The target is a DNA alkylation repair enzyme from Listeriaceae.

Target sequence: MKDIQALFRANRSLEEAGPMEAYMKNQFTFLGIKAGKRKKLLAEFIKENGAPTDLLDYVIVLFKEEEREFQHVAIDLLSRYGKEQPREAIQVYEKLIVTKSWWDTVDGLAGTIISNHFKLYPDLIPTYNEAWINGENIWLARTAILFQLKYKEQTDTELLFSNCEKWLGSKEFFIQKAIGWALRQYAKVDSDAVHVFVNTHPLAPLSRREALKHIGDT

Starting nanobody, numbered sequentially along the chain: EVQLVESGGGLVQPGGSLRLSCAASRFIFQLADMYWVRQAPGKGLEWVSEISWLTDIAKYPDSVKGRFTISRDNAKNTLYLQMNSLRPEDTAVYYCAADPGTPAAFRGGGRIYRGQGTLVTVSS

A model of the two together, with the target as the first chain:
């Protein structure tokens, strides 16, 4: 099995595909391979064939495939091998965020791939954050809000709050949810800062409820 | 920056065929939407063809549909235009164009880059 597309298609499940498609509001076709099996098949493929020699080209091909699992495989590969990529790989990652965009791919790109890349090349943050937060694409804006999710004490609080402030007026569910999620995660580090932020800014009810979920409304 | 170099133009008789090439560099070719545009003597630019990087779907205006075929070779970073059943009104300078589609502020999503062009003359 020298072709990951062939391996995955040989393992399709019509029974599993329907519910997975419905879960994504029927925007994408699925083979019916859930995350656990997807990662197992990918691990078997790598064991037998080695890591891809031209990762970014490989990932671009996977993002063009019809079946959604291939975009998830692309993200798995970037998660595993992305730290070996040059600084300019950000251009590919940015393109993937706006390609076949939904929460399942965007959150993986934001929370892991972009997050890790910005740790390796932090001087990229001002340029890309400014472009993303001031643009019109909600998935790039969501990425700017979420890329610090795992930074804990290394979170740039001023940047996080500034990004959230820029989008407080948005009626987009995925933006309101991202703001709430990012603030909920940061509340684990500094609950007082999050309380101050939510009490001094006009958050949407969804954003406020999510931000305060574990620290209360005081 | 983005570099596009067209070739393959020349003199051809009506009814003839010609294949244009565009060598691309200094951007990620396989992520770019690609175009052919032309400018006839004394006229403005006219869109001739486009091909999507994502779907590989090609589109054409009625004036060339069925006669012209756009294609790309991502391994060679090359865009092609096959022109068949050429007519005198196809006489123009043909330009390769690219939209690399990067949303970062300095690159501006939707910015189109154009080459220097290659002359096609369709005449008896």
């Amino acid at each position: 099995m020298k072709d990951i597309q062939a391996l995955f298609r040989a393992n399709r499940s019509l029974e599993e595909a329907g519910p997975m498609e419905a879960y994504m509001k029927n925007q994408f076709t699925f083979l019916g391979i859930k995350a656990g099996k997807r990662k197992k098949l990918l691990a078997e493929f790598i064991k037998e064939n080695g890591a891809p020699t031209d990762l970014l080209d490989y990932v671009i091909v996977l993002f063009k495939e019809e079946e959604r699992e291939f975009q998830h495989v692309a993200i798995d590969l970037l998660s595993r091998y992305g730290k070996e990529q040059p600084r300019e790989a950000i251009q590919v990652y940015e393109k993937l965020i706006v390609t076949k965009s939904w929460w399942d791919t965007v959150d993986g790109l934001a929370g892991t791939i972009i997050s890790n890349h910005f740790k390796l090349y932090p001087d990229l943050i001002p340029t890309y954050n400014e472009a993303w937060i001031n643009g019109e694409n909600i998935w790039l804006a969501r990425t700017a809000i979420l890329f610090q999710l795992k930074y804990k004490e290394q979170t740039d609080t001023e940047l996080l709050f500034s990004n959230c402030e820029k989008w407080l007026g948005s009626k987009e569910f995925f933006i309101q949810k991202a703001i709430g999620w990012a603030l909920r995660q940061y509340a684990k580090v500094d609950s007082d800062a999050v309380h101050v932020f939510v009490n001094t800014h006009p958050l949407a009810p969804l954003s406020r409820r999510e931000a305060l979920k574990h620290i209360g409304d005081t | 920056e983005v570099q596009l170099v067209e070739s393959g133009g020349g003199l051809v008789q009506p009814g003839g065929s010609l294949r244009l090439s565009c060598a691309a560099s200094r951007f990620i070719f396989q992520l770019a939407d690609m175009y052919w545009v032309r400018q006839a003597p004394g006229k403005g630019l006219e869109w001739v063809s486009e091909i999507s990087w994502l779907t590989d779907i090609a589109k054409y205006p009625d004036s060339v549909k069925g006669r012209f075929t756009i294609s790309r070779d991502n391994a060679k970073n090359t865009l092609y235009l096959q022109m068949n059943s050429l007519r005198p009104e196809d006489t123009a300078v043909y330009y390769c164009a690219a939209d690399p589609g990067t949303p970062a502020a300095f690159r501006g999503g939707g910015r189109i880059y154009r080459g220097q062009g290659t002359l096609v003359t369709v005449s008896s």

All structures and binding effects here are computed predictions, with no experimental measurements behind them.

Q: What does L31I do in the binder's CDR1?

A: It is predicted to strengthen binding, and becomes the baseline. Leu31 rests against the target's Ile60, Val92 and Lys95. Ile31 keeps the Ile60 and Lys95 contacts and makes a backbone hydrogen bond to Lys95, while binder Gly101 loses its own. Binder Ile28 and Thr102 now reach target Gln91, so branching nearer the backbone may help seat the loops.

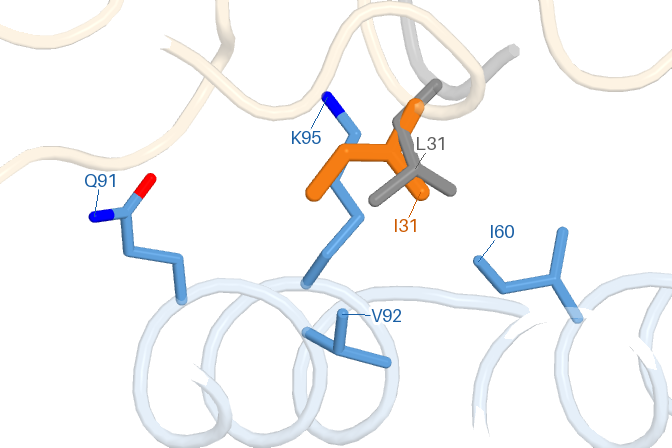
L31I, with the old side chain in gray, the new one in orange, and target Ile60, Gln91, Val92 and Lys95 in blue. Dashes in these pictures mark polar contacts in a single prediction; the text counts only contacts that most of the models share.

Q: How does W53L+F106H fare?

A: This mutant is a far poorer predicted binder. In the baseline, CDR2's Trp53 lies against target Ile60, Lys64, Lys95 and Thr99, while CDR3's Phe106 only grazes target Gln91. The mutant cannot be placed reliably. Losing the broad tryptophan ring is a plausible cause, though the substitutions are not tested separately.

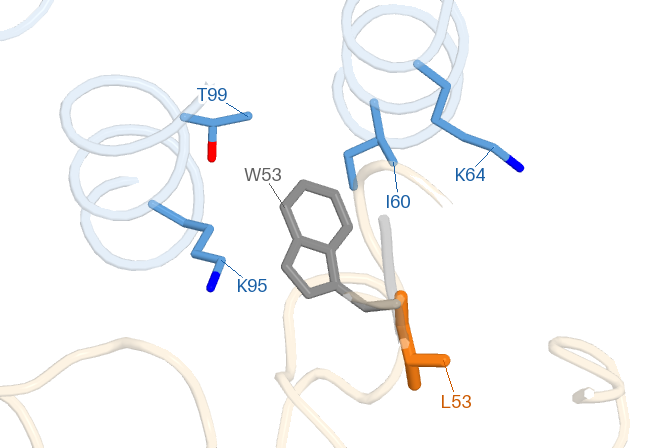
W53L beside target Ile60, Lys64, Lys95 and Thr99.

Q: What about replacing two CDR3 prolines, with P100V+P103L?

A: The calculation strongly favors the pair, and both are carried forward. Neither new side chain makes much contact: Val100 brushes target Glu94 where proline brushed Lys95, and Leu103 trades packing against Glu94 for light contact with target Gln91 and Tyr128.

The pose shifts, however. Binder Ile28 and Ile31 gain contacts with target Gln91, and binder Thr102 gains a backbone hydrogen bond to Glu94, while the binder's Trp53 and Ala104 lose their backbone bonds. Removing rigid prolines may let CDR3 settle differently.

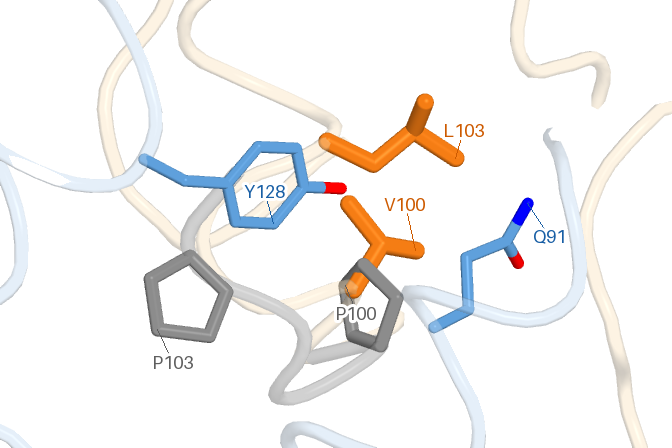
P100V+P103L near target Gln91 and Tyr128, with the old binder laid onto the new pose.

Q: What happens with Q30N+T102L?

A: It is predicted to weaken binding sharply. Asn30 preserves Gln30's hydrogen bond to target Asp57 and its contact with Ile60. Thr102, though, hydrogen-bonds to target Glu94 and nestles against Thr127, Tyr128 and Ala131, whereas Leu102 meets only target Val98 in a shifted pose. Leucine is larger and lacks a hydroxyl, making it the likelier culprit.

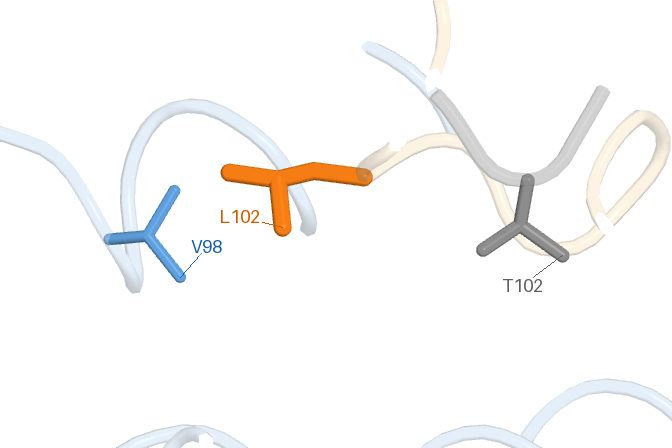
T102L near target Val98, with the old binder laid onto the new pose.

Q: How does I28N+L54S compare with the baseline?

A: It is heavily disfavored by the calculation. In CDR1, Ile28 contacts target Gln91 and Val92, with a backbone hydrogen bond to Gln91; Asn28 merely skims Val92. In CDR2, Ser54 hardly reaches target Lys64 and Thr99, which Leu54 covers. Both substitutions remove nonpolar packing, and either could be responsible.

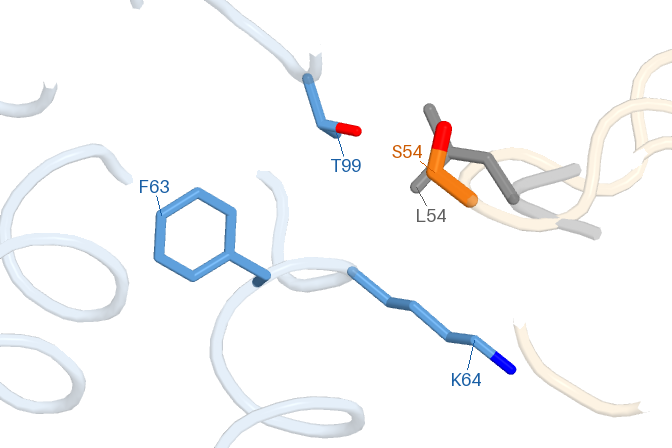
L54S beside target Phe63, Lys64 and Thr99.

Q: What does I31L, a return to the starting residue, do?

A: It is predicted to diminish binding greatly. Leu31 still meets target Ile60, Val92 and Lys95 but misses Gln91. The pose moves, and binder Ile28 and Thr102 lose their backbone hydrogen bonds. Here leucine is the one with a backbone bond to Lys95, so that bond is unlikely to explain the preference for isoleucine. The fit around Gln91 suits both comparisons better.

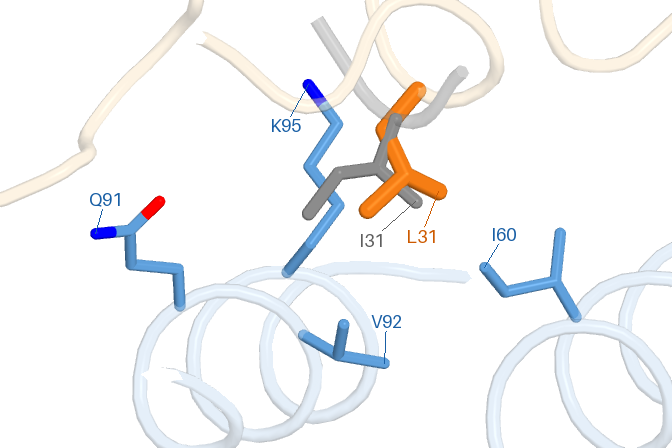
I31L among target Ile60, Gln91, Val92 and Lys95.

Q: What follows from the smaller CDR3 residues of A105G+F106V?

A: The result is a better predicted binder, and the new baseline. Ala105 only grazes target Thr127, and Gly105 has no steady contact. Phe106 leans on target Thr127 and Tyr128, while Val106 just brushes Thr127. These reduced contacts do not explain the gain.

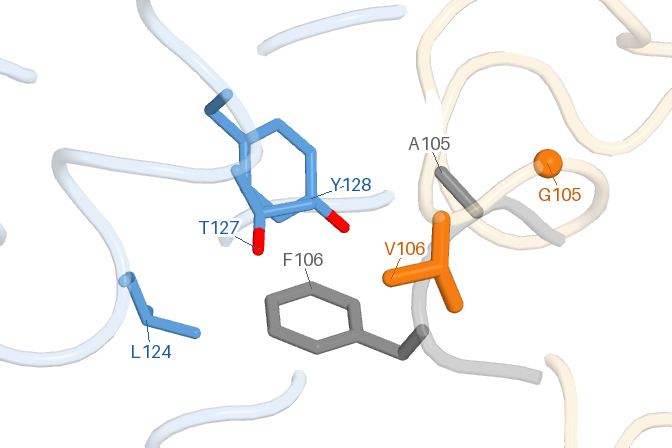
A105G+F106V near target Leu124, Thr127 and Tyr128.

Q: What is the effect of W53Y+T102R?

A: Predicted binding is much weaker. Tyr53 retains tryptophan's contacts with target Lys64 and Lys95 and hydrogen-bonds to Thr99. Arg102 keeps the backbone bond to target Glu94 and the contact with Tyr128, but loses threonine's side-chain bond to Glu94 and its fit against Thr127 and Ala131. Arginine may be too long here, although the smaller ring at 53 could contribute. A new salt bridge from binder Asp33 to target Lys95 does not compensate.

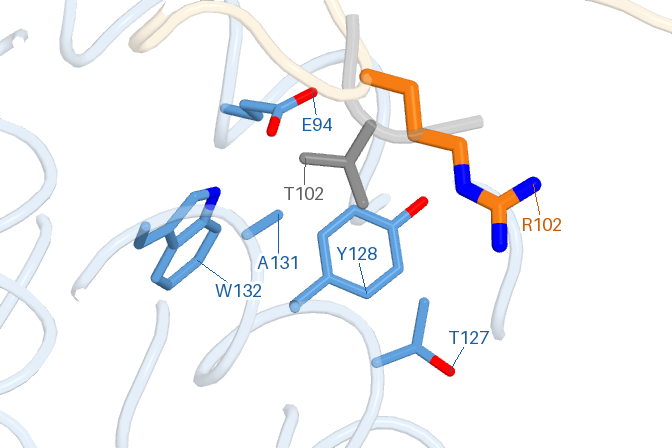
T102R beside target Glu94, Thr127, Tyr128, Ala131 and Trp132.

Q: And T102Y on its own?

A: The calculation strongly disfavors it. Tyr102 lies against target Glu94 and Tyr128 and keeps the backbone bond, but the side-chain bond to Glu94 and the Thr127 and Ala131 contacts disappear. The pose shifts, loosening the hold of binder Ile28 and Leu103 on target Gln91. With position 102 isolated, it appears that a hydroxyl on a long ring cannot replace one close to the backbone.

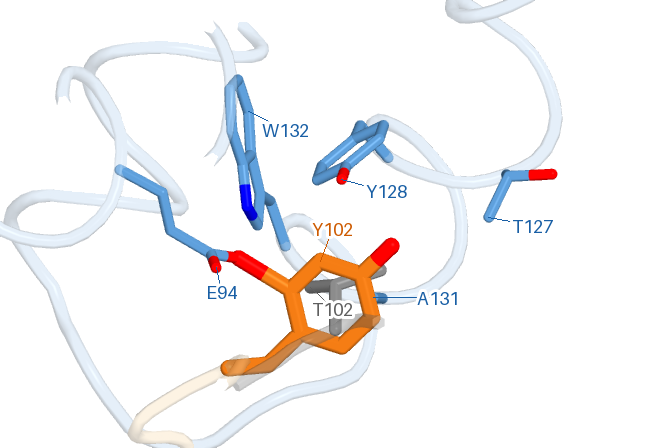
T102Y beside target Glu94, Thr127, Tyr128, Ala131 and Trp132.

Q: How does the polar pair I31E+L103N fare?

A: It makes a much poorer predicted binder. In the baseline, Ile31 sits among target Ile60, Gln91, Val92 and Lys95, and Leu103 rests on Gln91. No dependable pose emerges for the mutant. Burying glutamate's charge against Ile60 and Val92 is probably costly, though Asn103 may share the blame.

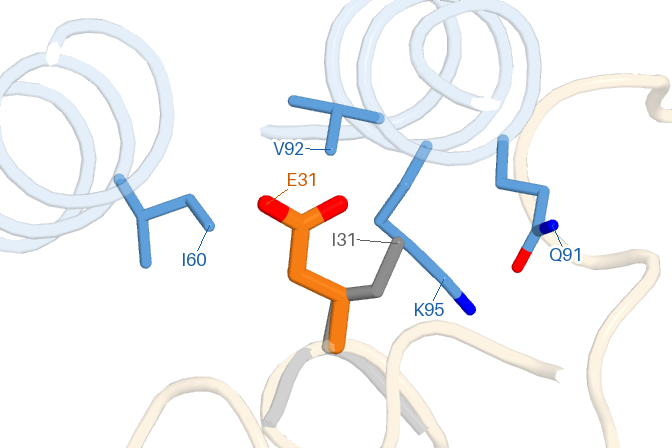
I31E laid onto the earlier design's pose, with target Ile60, Gln91, Val92 and Lys95.

Q: What do the larger side chains of Q30W+V100K do?

A: They are predicted to diminish binding substantially. Trp30 touches target Asp57 and Ile60 but lacks glutamine's hydrogen bond to Asp57. Lys100 skims target Gln91 and Lys95, where valine skimmed Glu94. As the pose moves, binder Ile28 loses its bond to Gln91 and binder Thr102 its side-chain bond to Glu94. Added bulk at either site may displace the loops.

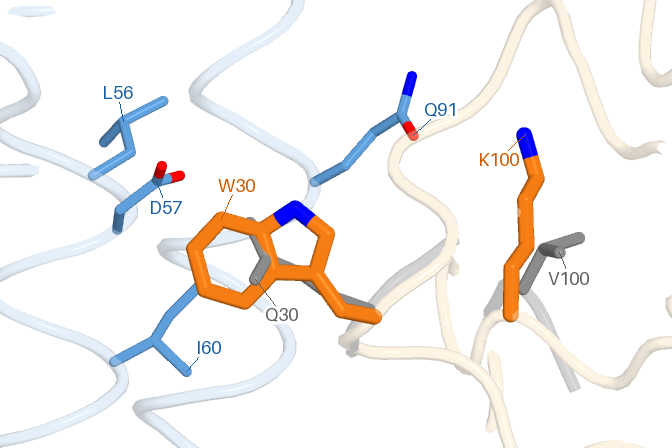
Q30W+V100K near target Leu56, Asp57, Ile60 and Gln91.

Q: What about F27Y+I31E, both in CDR1?

A: This mutant is strongly disfavored by the calculation, which finds no trustworthy placement for it. Binder Phe27 only brushes target Gln91, whereas Ile31 fills the patch around target Ile60 and Val92. Both mutants carrying Glu31 behave alike, which points to the glutamate without proving it.

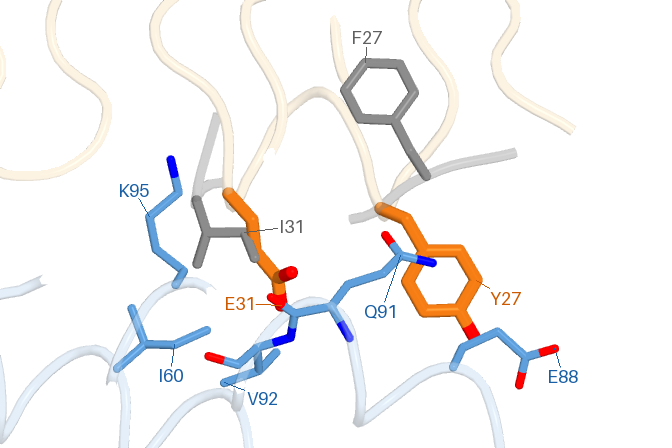
F27Y+I31E laid onto the earlier design's pose, with target Ile60, Glu88, Gln91, Val92 and Lys95.

Q: What does D99W do in CDR3?

A: It is predicted to boost binding, and joins the baseline. Trp99, like Asp99, makes only glancing contact with target Lys95. Elsewhere, binder Ile31, Trp53 and Thr102 gain backbone hydrogen bonds to target Lys95, Lys64 and Tyr128 respectively, while Thr102 leaves target Thr127. The benefit therefore seems indirect, perhaps arising from how the loops are supported.

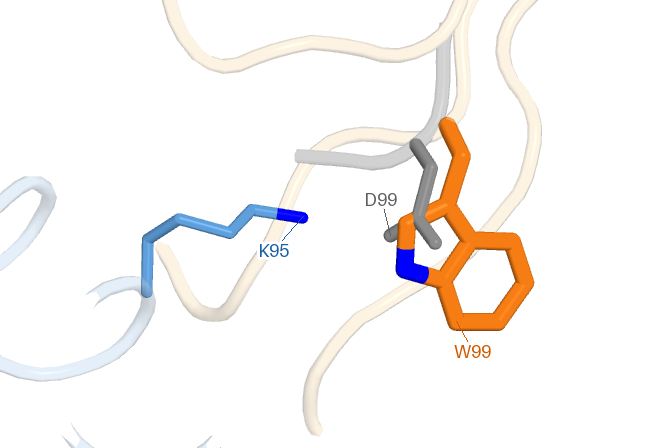
D99W beside target Lys95.

Q: How does Q30N+W53Q compare?

A: It is predicted to weaken binding by a wide margin. Asn30 holds the hydrogen bond to target Asp57 but no longer reaches Ile60. Gln53 keeps the backbone bond to target Lys64 but none of tryptophan's packing against Ile60, Lys64, Lys95 and Thr99. Hydrogen bonds apparently do not suffice without the surrounding packing.

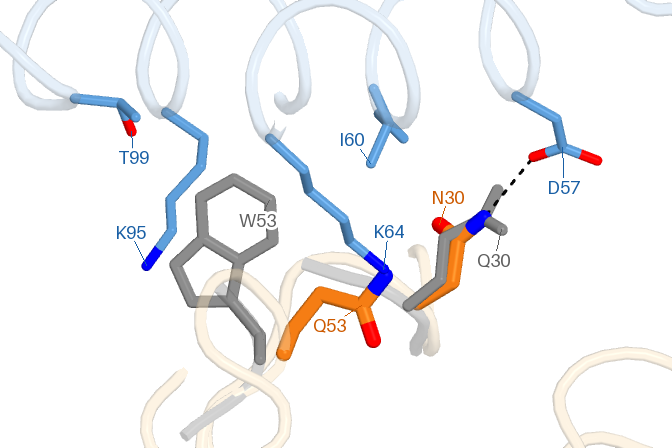
Q30N+W53Q near target Asp57, Ile60, Lys64, Lys95 and Thr99.

The best design overall carries L31I+D99W+P100V+P103L+A105G+F106V. It is a far better predicted binder than the start, with a confidently modelled interface.

Final sequence: EVQLVESGGGLVQPGGSLRLSCAASRFIFQIADMYWVRQAPGKGLEWVSEISWLTDIAKYPDSVKGRFTISRDNAKNTLYLQMNSLRPEDTAVYYCAAWVGTLAGVRGGGRIYRGQGTLVTVSS

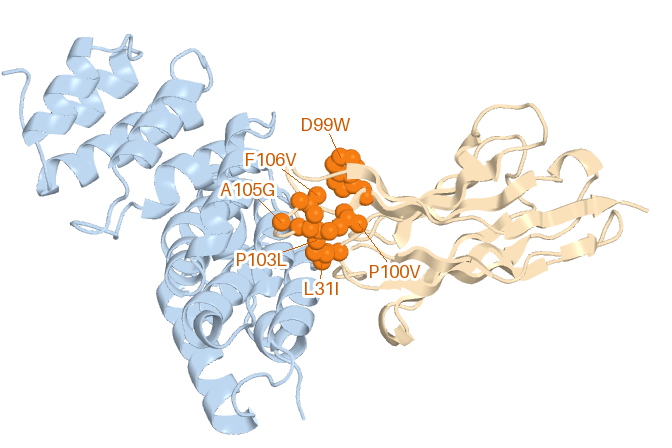
The final complex, with the target in pale blue, the binder in pale orange and the side chains that differ from the start as orange spheres.

So what does this target want? In the binder's CDR1, the predictions favor branched nonpolar side chains: Ile31 against target Ile60, Gln91, Val92 and Lys95, and Ile28 against Gln91 and Val92. Binder Gln30 adds a hydrogen bond to target Asp57. In CDR2, they favor the broad ring of Trp53 and the nonpolar Leu54 over target Lys64 and Thr99. The evidence for positions 28, 30, 53 and 54 comes only from paired substitutions.

In CDR3, the calculation prefers a compact Thr102, hydrogen-bonded to target Glu94 and tucked against Tyr128 and Ala131. Binder Leu103 rests on target Gln91, and binder Arg107, never varied, forms a salt bridge with target Glu130. Trp99, the paired proline replacements and the smaller pair at 105 and 106 are also favored, despite limited direct contact.

The predictions argue against charge or even leucine at binder position 31, larger residues at 102, and combinations that shrink Trp53, enlarge positions 30 and 100, or make Ile28 and Leu54 polar.